Scientist: The target is a retrovirus-related Pol polyprotein from transposon TNT 1-94 of flowering plants, or possibly one domain of it.

Target sequence: MEKSHLEMEKFDSRKDFKLWKIKIRDVLIQKGLHKALLGKEKKLKSMEDDEWDEQDEKAVSTIHLCLADEVIFNVKEEKIAASLWTKLKRFYQTKSLNEGRHQSVGYIP

Starting minibinder: SYEEAMRILEEERRVAKKLLRLLDKTTSISEEAKKDLKRRAKKMLKKVEAAIKELKAKGRPTKKVVRVINSMAAFDPEDVYMILKH

What is the site like?

Colleague: It is mostly helical and rich in positive charge, including Lys21, Arg25 and Lys89, with greasy residues such as Leu38, Trp85 and Leu97. Every structure and binding effect here is computed, not measured.

Scientist: What about mutating the binder's glutamate 4 to proline and aspartate 76 to threonine?

Colleague: Glu4 has no lasting target contact, while Asp76, in a loop, forms a salt bridge with target Lys21. Predicted binding is far weaker, and the mutant cannot be placed reliably. Losing the charge pair or putting proline in the first helix could be responsible.

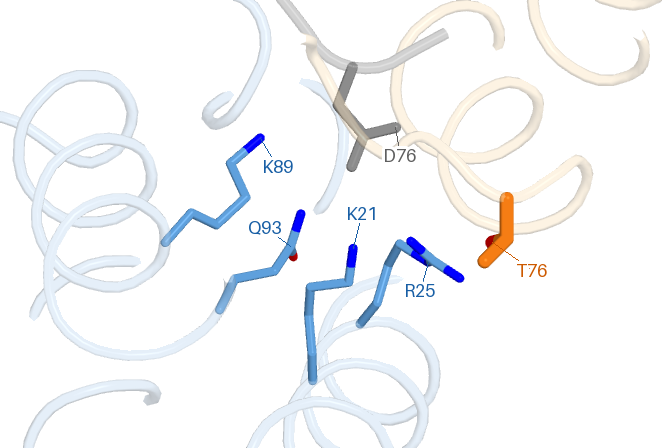
Aspartate 76 to threonine, laid onto the earlier pose near target Lys21, Arg25, Lys89 and Gln93, with the old side chain gray, the new one orange and target residues blue. Only one of the repeated predictions is pictured each time, with dashes for its possible hydrogen bonds; only those that persist from model to model count as bonds in the text.

Scientist: And glutamate 32 to leucine with alanine 73 to glutamate?

Colleague: Glu32 makes no regular contact; Ala73, in the third helix, nestles against target Lys89 and Arg90. Predicted binding is about the same. Glu73 lies against target Lys95 instead, and binder Asp76 gains salt bridges to Lys89 and Lys95, perhaps offsetting the lost packing.

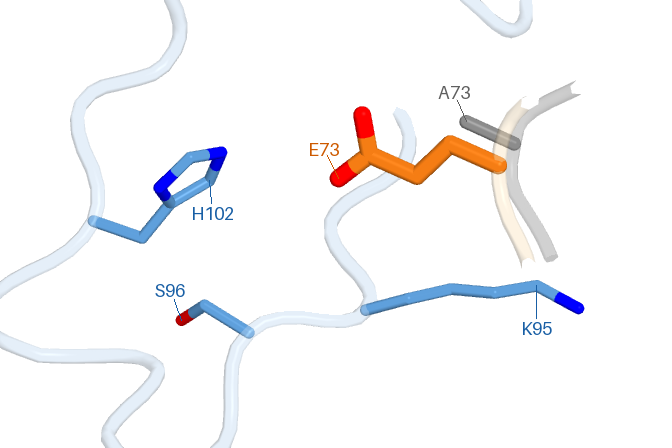
Alanine 73 to glutamate, with the old binder laid onto the new pose, near target Lys95, Ser96 and His102.

Scientist: Valine 80 to threonine?

Colleague: Val80, in the fourth helix, grazes target Leu38. The mutation is expected to make little difference. The similarly sized threonine loses that touch, which probably contributes little.

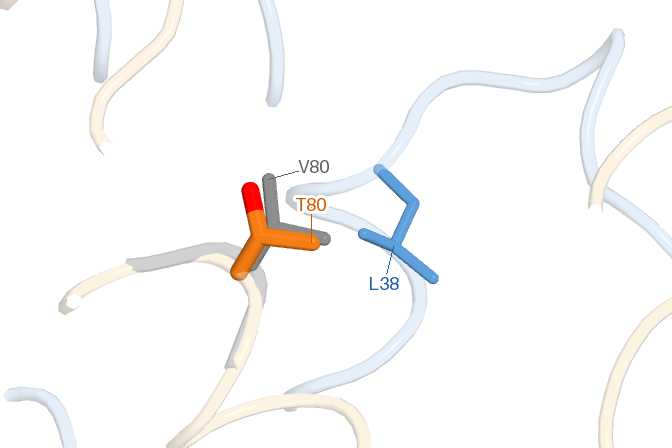
Valine 80 to threonine, beside target Leu38.

Scientist: What does asparagine 70 to tyrosine do?

Colleague: Asn70 rests against target Thr94 and hydrogen-bonds to Asn98. The mutant performs about equally in silico. Tyrosine keeps both interactions and also leans on Asn98, so it seems to do the same job.

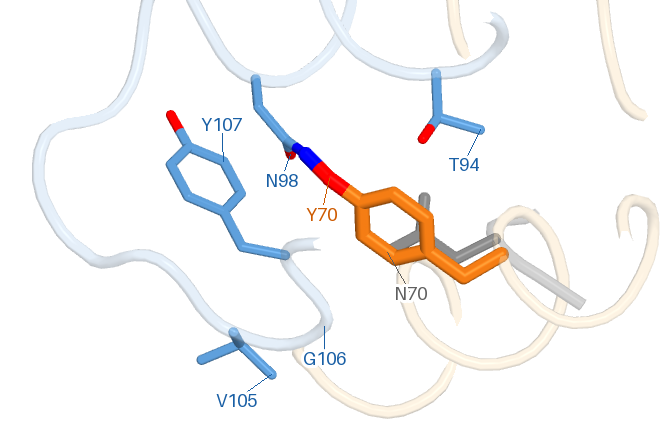
Asparagine 70 to tyrosine, near target Thr94, Asn98, Val105, Gly106 and Tyr107.

Scientist: Methionine 72 to aspartate, together with aspartate 76 to serine?

Colleague: Met72 brushes target Lys89 and Gln93, and Asp76 pairs with target Lys21. This is predicted to impair binding severely, leaving no dependable binding arrangement. Both mutants lacking Asp76 fare badly, which suggests its charge matters, though each carries another mutation.

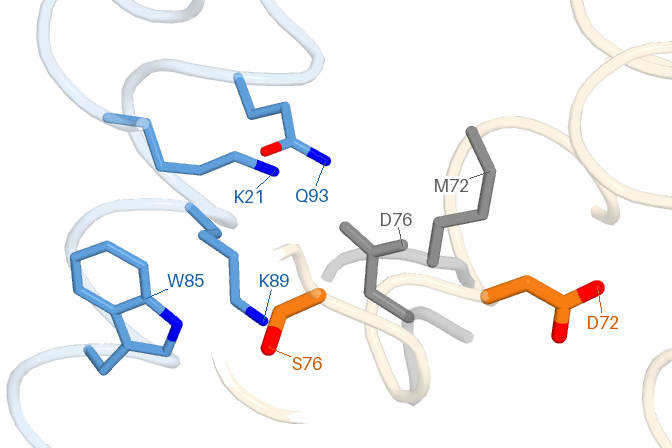
Aspartate 76 to serine and methionine 72 to aspartate, laid onto the earlier pose near target Lys21, Trp85, Lys89 and Gln93.

Scientist: How about serine 28 to threonine?

Colleague: Ser28, in a loop, lightly touches target Lys35 and Leu44. Predicted binding hardly changes. Threonine makes the same light contacts, so its extra methyl apparently adds little.

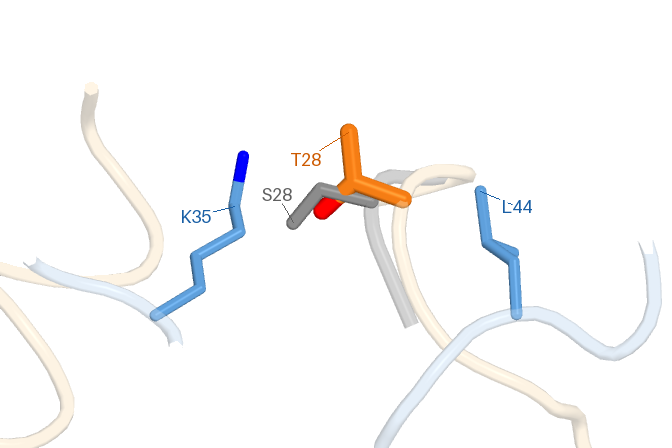
Serine 28 to threonine, near target Lys35 and Leu44.

Scientist: Leucine 37 to glycine and isoleucine 69 to leucine?

Colleague: Leu37, in the second helix, lies against target Lys42, and Ile69 against target Leu97. The mutant underperforms in silico. Neither replacement holds a contact, so lost hydrophobic packing is a likely cause, and glycine may also loosen the helix.

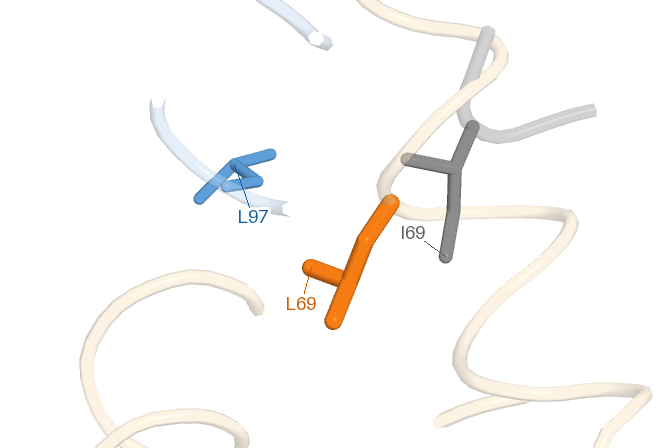
Isoleucine 69 to leucine, beside target Leu97.

Scientist: What if methionine 72 to phenylalanine is paired with valine 80 to threonine?

Colleague: The old residues skim the target, Met72 at Lys89 and Gln93, Val80 at Leu38. The pair is predicted to improve binding, and this becomes the best design so far. Thr80 alone makes little difference, which points to Phe72. The same faint contacts remain and don't explain the gain; the ring might steady the binder itself.

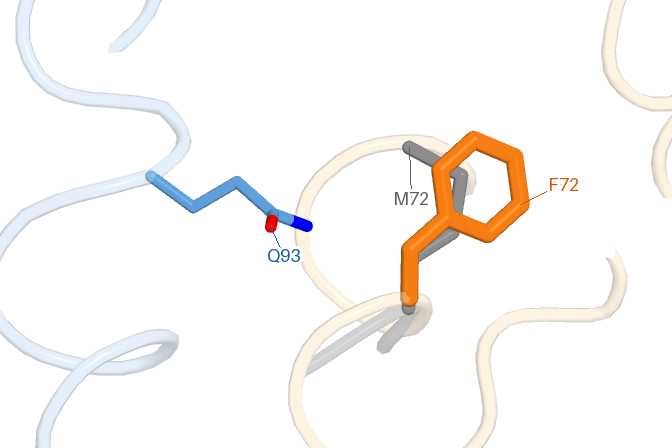
Methionine 72 to phenylalanine, beside target Gln93.

Scientist: On that design, valine 15 to alanine?

Colleague: Val15, in the first helix, has no consistent target contact. The mutation is expected to help and is carried forward. Alanine makes no contact either, so any benefit is presumably indirect, perhaps from its greater preference for helices.

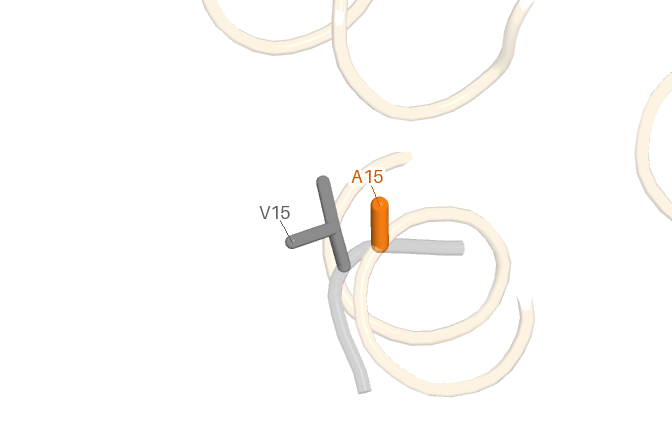
Valine 15 to alanine, with no target residue close enough to draw.

Scientist: Alanine 5 to glutamate?

Colleague: Ala5 only just reaches target Leu97. The mutant is about level with the best design so far in silico. Glu5 sits more fully against Leu97, while binder Asn70 replaces Ile69 against target Thr94, apparently an even trade.

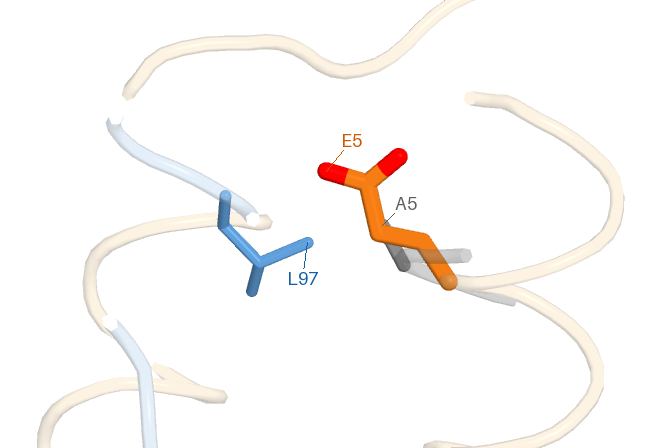
Alanine 5 to glutamate, beside target Leu97.

Scientist: And serine 28 to lysine with proline 77 to isoleucine?

Colleague: Ser28 grazes target Lys35 and Leu44; Pro77, early in the fourth helix, makes no steady contact. Together they are expected to hurt. Lys28 presses against Lys35 and the binder shifts. Some contacts form, but binder Glu4, Glu11 and Asp36 lose their bonds to target Ser96, Lys18 and Lys42, respectively. Added positive charge or an altered helix start could explain the shift.

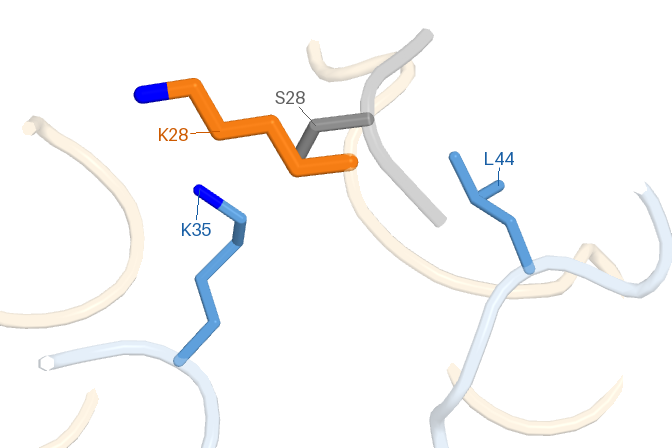
Serine 28 to lysine, near target Lys35 and Leu44.

Scientist: Alanine 73 to aspartate and histidine 86 to methionine?

Colleague: Ala73 fits against target Lys89 and Arg90, with a backbone hydrogen bond to Lys89. His86 rests on target Ile29 and makes a backbone hydrogen bond to target His34. The mutant underperforms badly in silico. Asp73 pairs with target Lys95 and Met86 touches Ile29 and His34, but both backbone bonds vanish, as do the binder's Glu4 and Asp36 bonds. Since glutamate at 73 is tolerated in an earlier mutant, charge alone seems an unlikely cause; aspartate's poor fit in helices or the loss of His86 may matter.

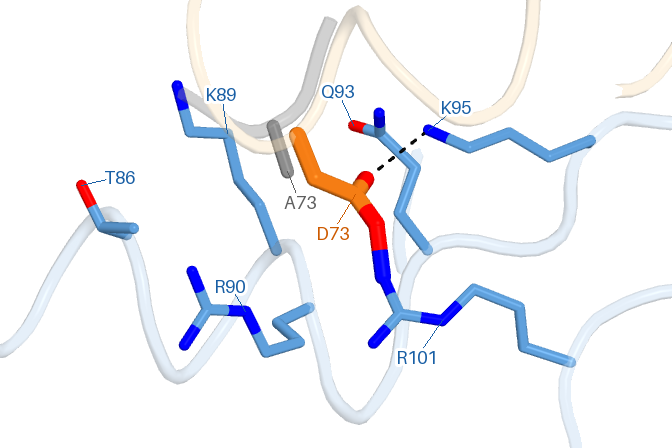
Aspartate replacing alanine 73, near target Thr86, Lys89, Arg90, Gln93, Lys95 and Arg101.

Scientist: What about leucine 37 to lysine and glutamate 78 to arginine?

Colleague: Leu37 lies against target Lys42, and Glu78 forms a salt bridge with target Arg25. Predicted binding is much weaker. Both interactions disappear, with Lys37 merely brushing target Leu38, and binder Asp79 leaves target Trp85 while gaining a bridge to Lys21. Each mutation brings positive charge toward a positive surface, so repulsion is plausible.

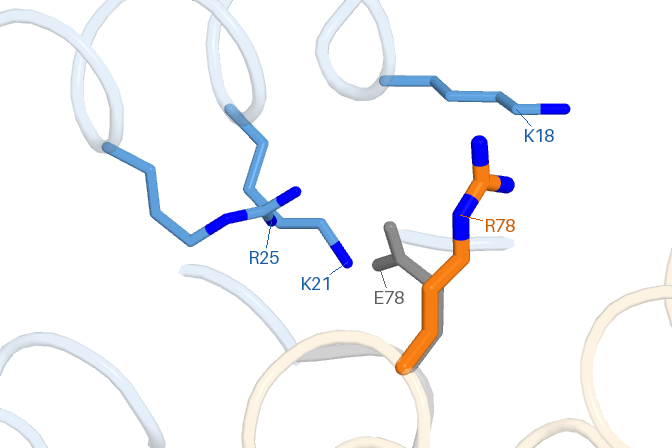
Glutamate 78 to arginine, near target Lys18, Lys21 and Arg25.

Scientist: Glutamate 11 to lysine with glutamate 78 to methionine?

Colleague: These glutamates pair with target Lys18 and Arg25, respectively. The mutations are expected to hurt greatly. Neither new residue keeps a contact, and binder Asp79 again trades Trp85 for Lys21. Losing the salt bridges probably matters, though their shares cannot be separated.

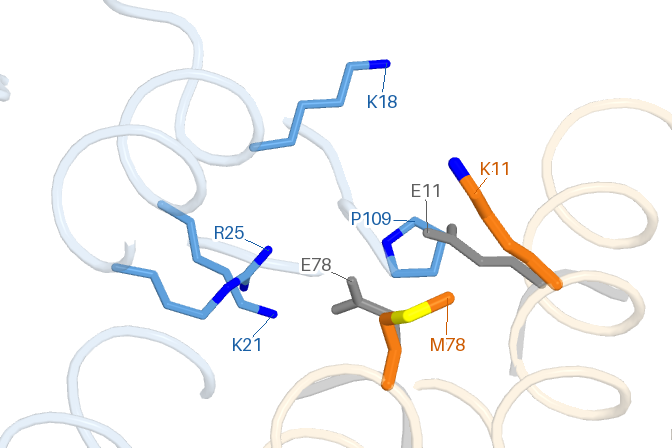
Glutamate 78 to methionine and glutamate 11 to lysine, near target Lys18, Lys21, Arg25 and Pro109.

Scientist: Valine 66 to isoleucine and leucine 84 to methionine?

Colleague: Val66 skims target Asn98, and Leu84 sits against target Leu38. This mutant outperforms the best design so far in silico and takes its place. Ile66 still skims Asn98, and Met84 only grazes target Lys35 and Leu38, but binder Thr27 and Ser28 gain backbone hydrogen bonds to target Lys45. Better seating of that loop may be the reason, through either mutation or both.

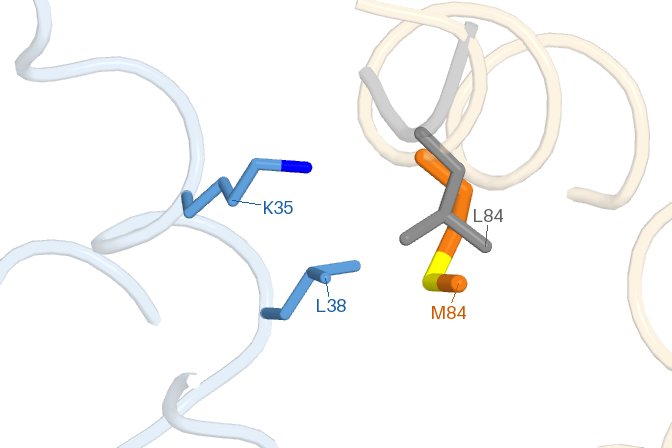
Leucine 84 to methionine, near target Lys35 and Leu38.

Scientist: From there, methionine 84 to arginine?

Colleague: Met84 lightly touches target Lys35 and Leu38. This is predicted to impair binding sharply, and no reliable placement emerges. Leucine and methionine are both greasy, whereas arginine likely suits neither Leu38 nor the nearby target lysines.

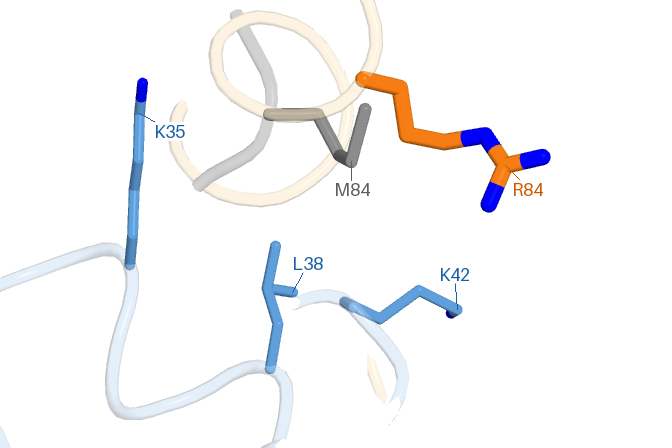
Methionine 84 to arginine, near target Lys35, Leu38 and Lys42.

Scientist: Which design is best overall?

Colleague: The one combining valine 15 to alanine, valine 66 to isoleucine, methionine 72 to phenylalanine, valine 80 to threonine and leucine 84 to methionine. Its predicted binding is far stronger than the starting design's, with a confidently modelled interface.

Final sequence: SYEEAMRILEEERRAAKKLLRLLDKTTSISEEAKKDLKRRAKKMLKKVEAAIKELKAKGRPTKKVIRVINSFAAFDPEDTYMIMKH

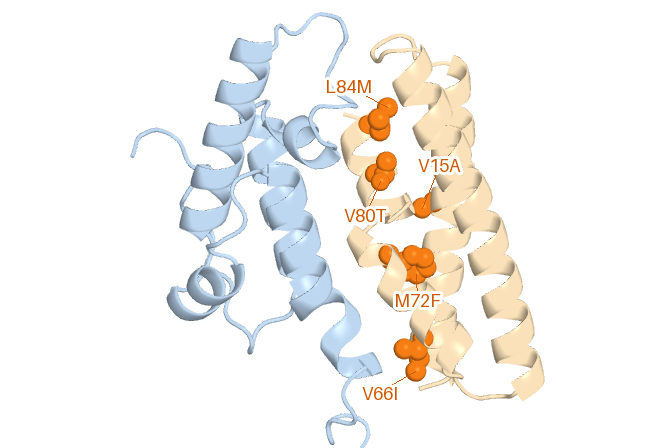
The whole final complex, with the target pale blue, the binder pale orange and side chains that differ from the start as orange spheres.

Scientist: So what does this target want from a binder?

Colleague: The predictions favor acids facing its positive residues: binder Glu11 at Lys18, Asp36 at Lys42, Asp76 at Lys21, Glu78 at Arg25, and Asp79 at Arg25, Lys89 and Trp85. They favor hydrophobic packing from binder Leu37 at Lys42, Ile69 at Thr94 and Leu97, and Ile83 and Met84 around Leu38. Binder position 70 accepts either hydrogen-bonding side chain tried, while Ala73, His86 and the loop at Thr27 and Ser28 fit closely against the target. Phe72 and Ala15 seem to help indirectly.

Much of this rests on paired mutations or modelled contacts alone. With that caution, the predictions argue against removing the acids at 11, 76 and 78, giving up the packing at 37 and 69, or adding positive charge at the interface, most clearly at binder position 84.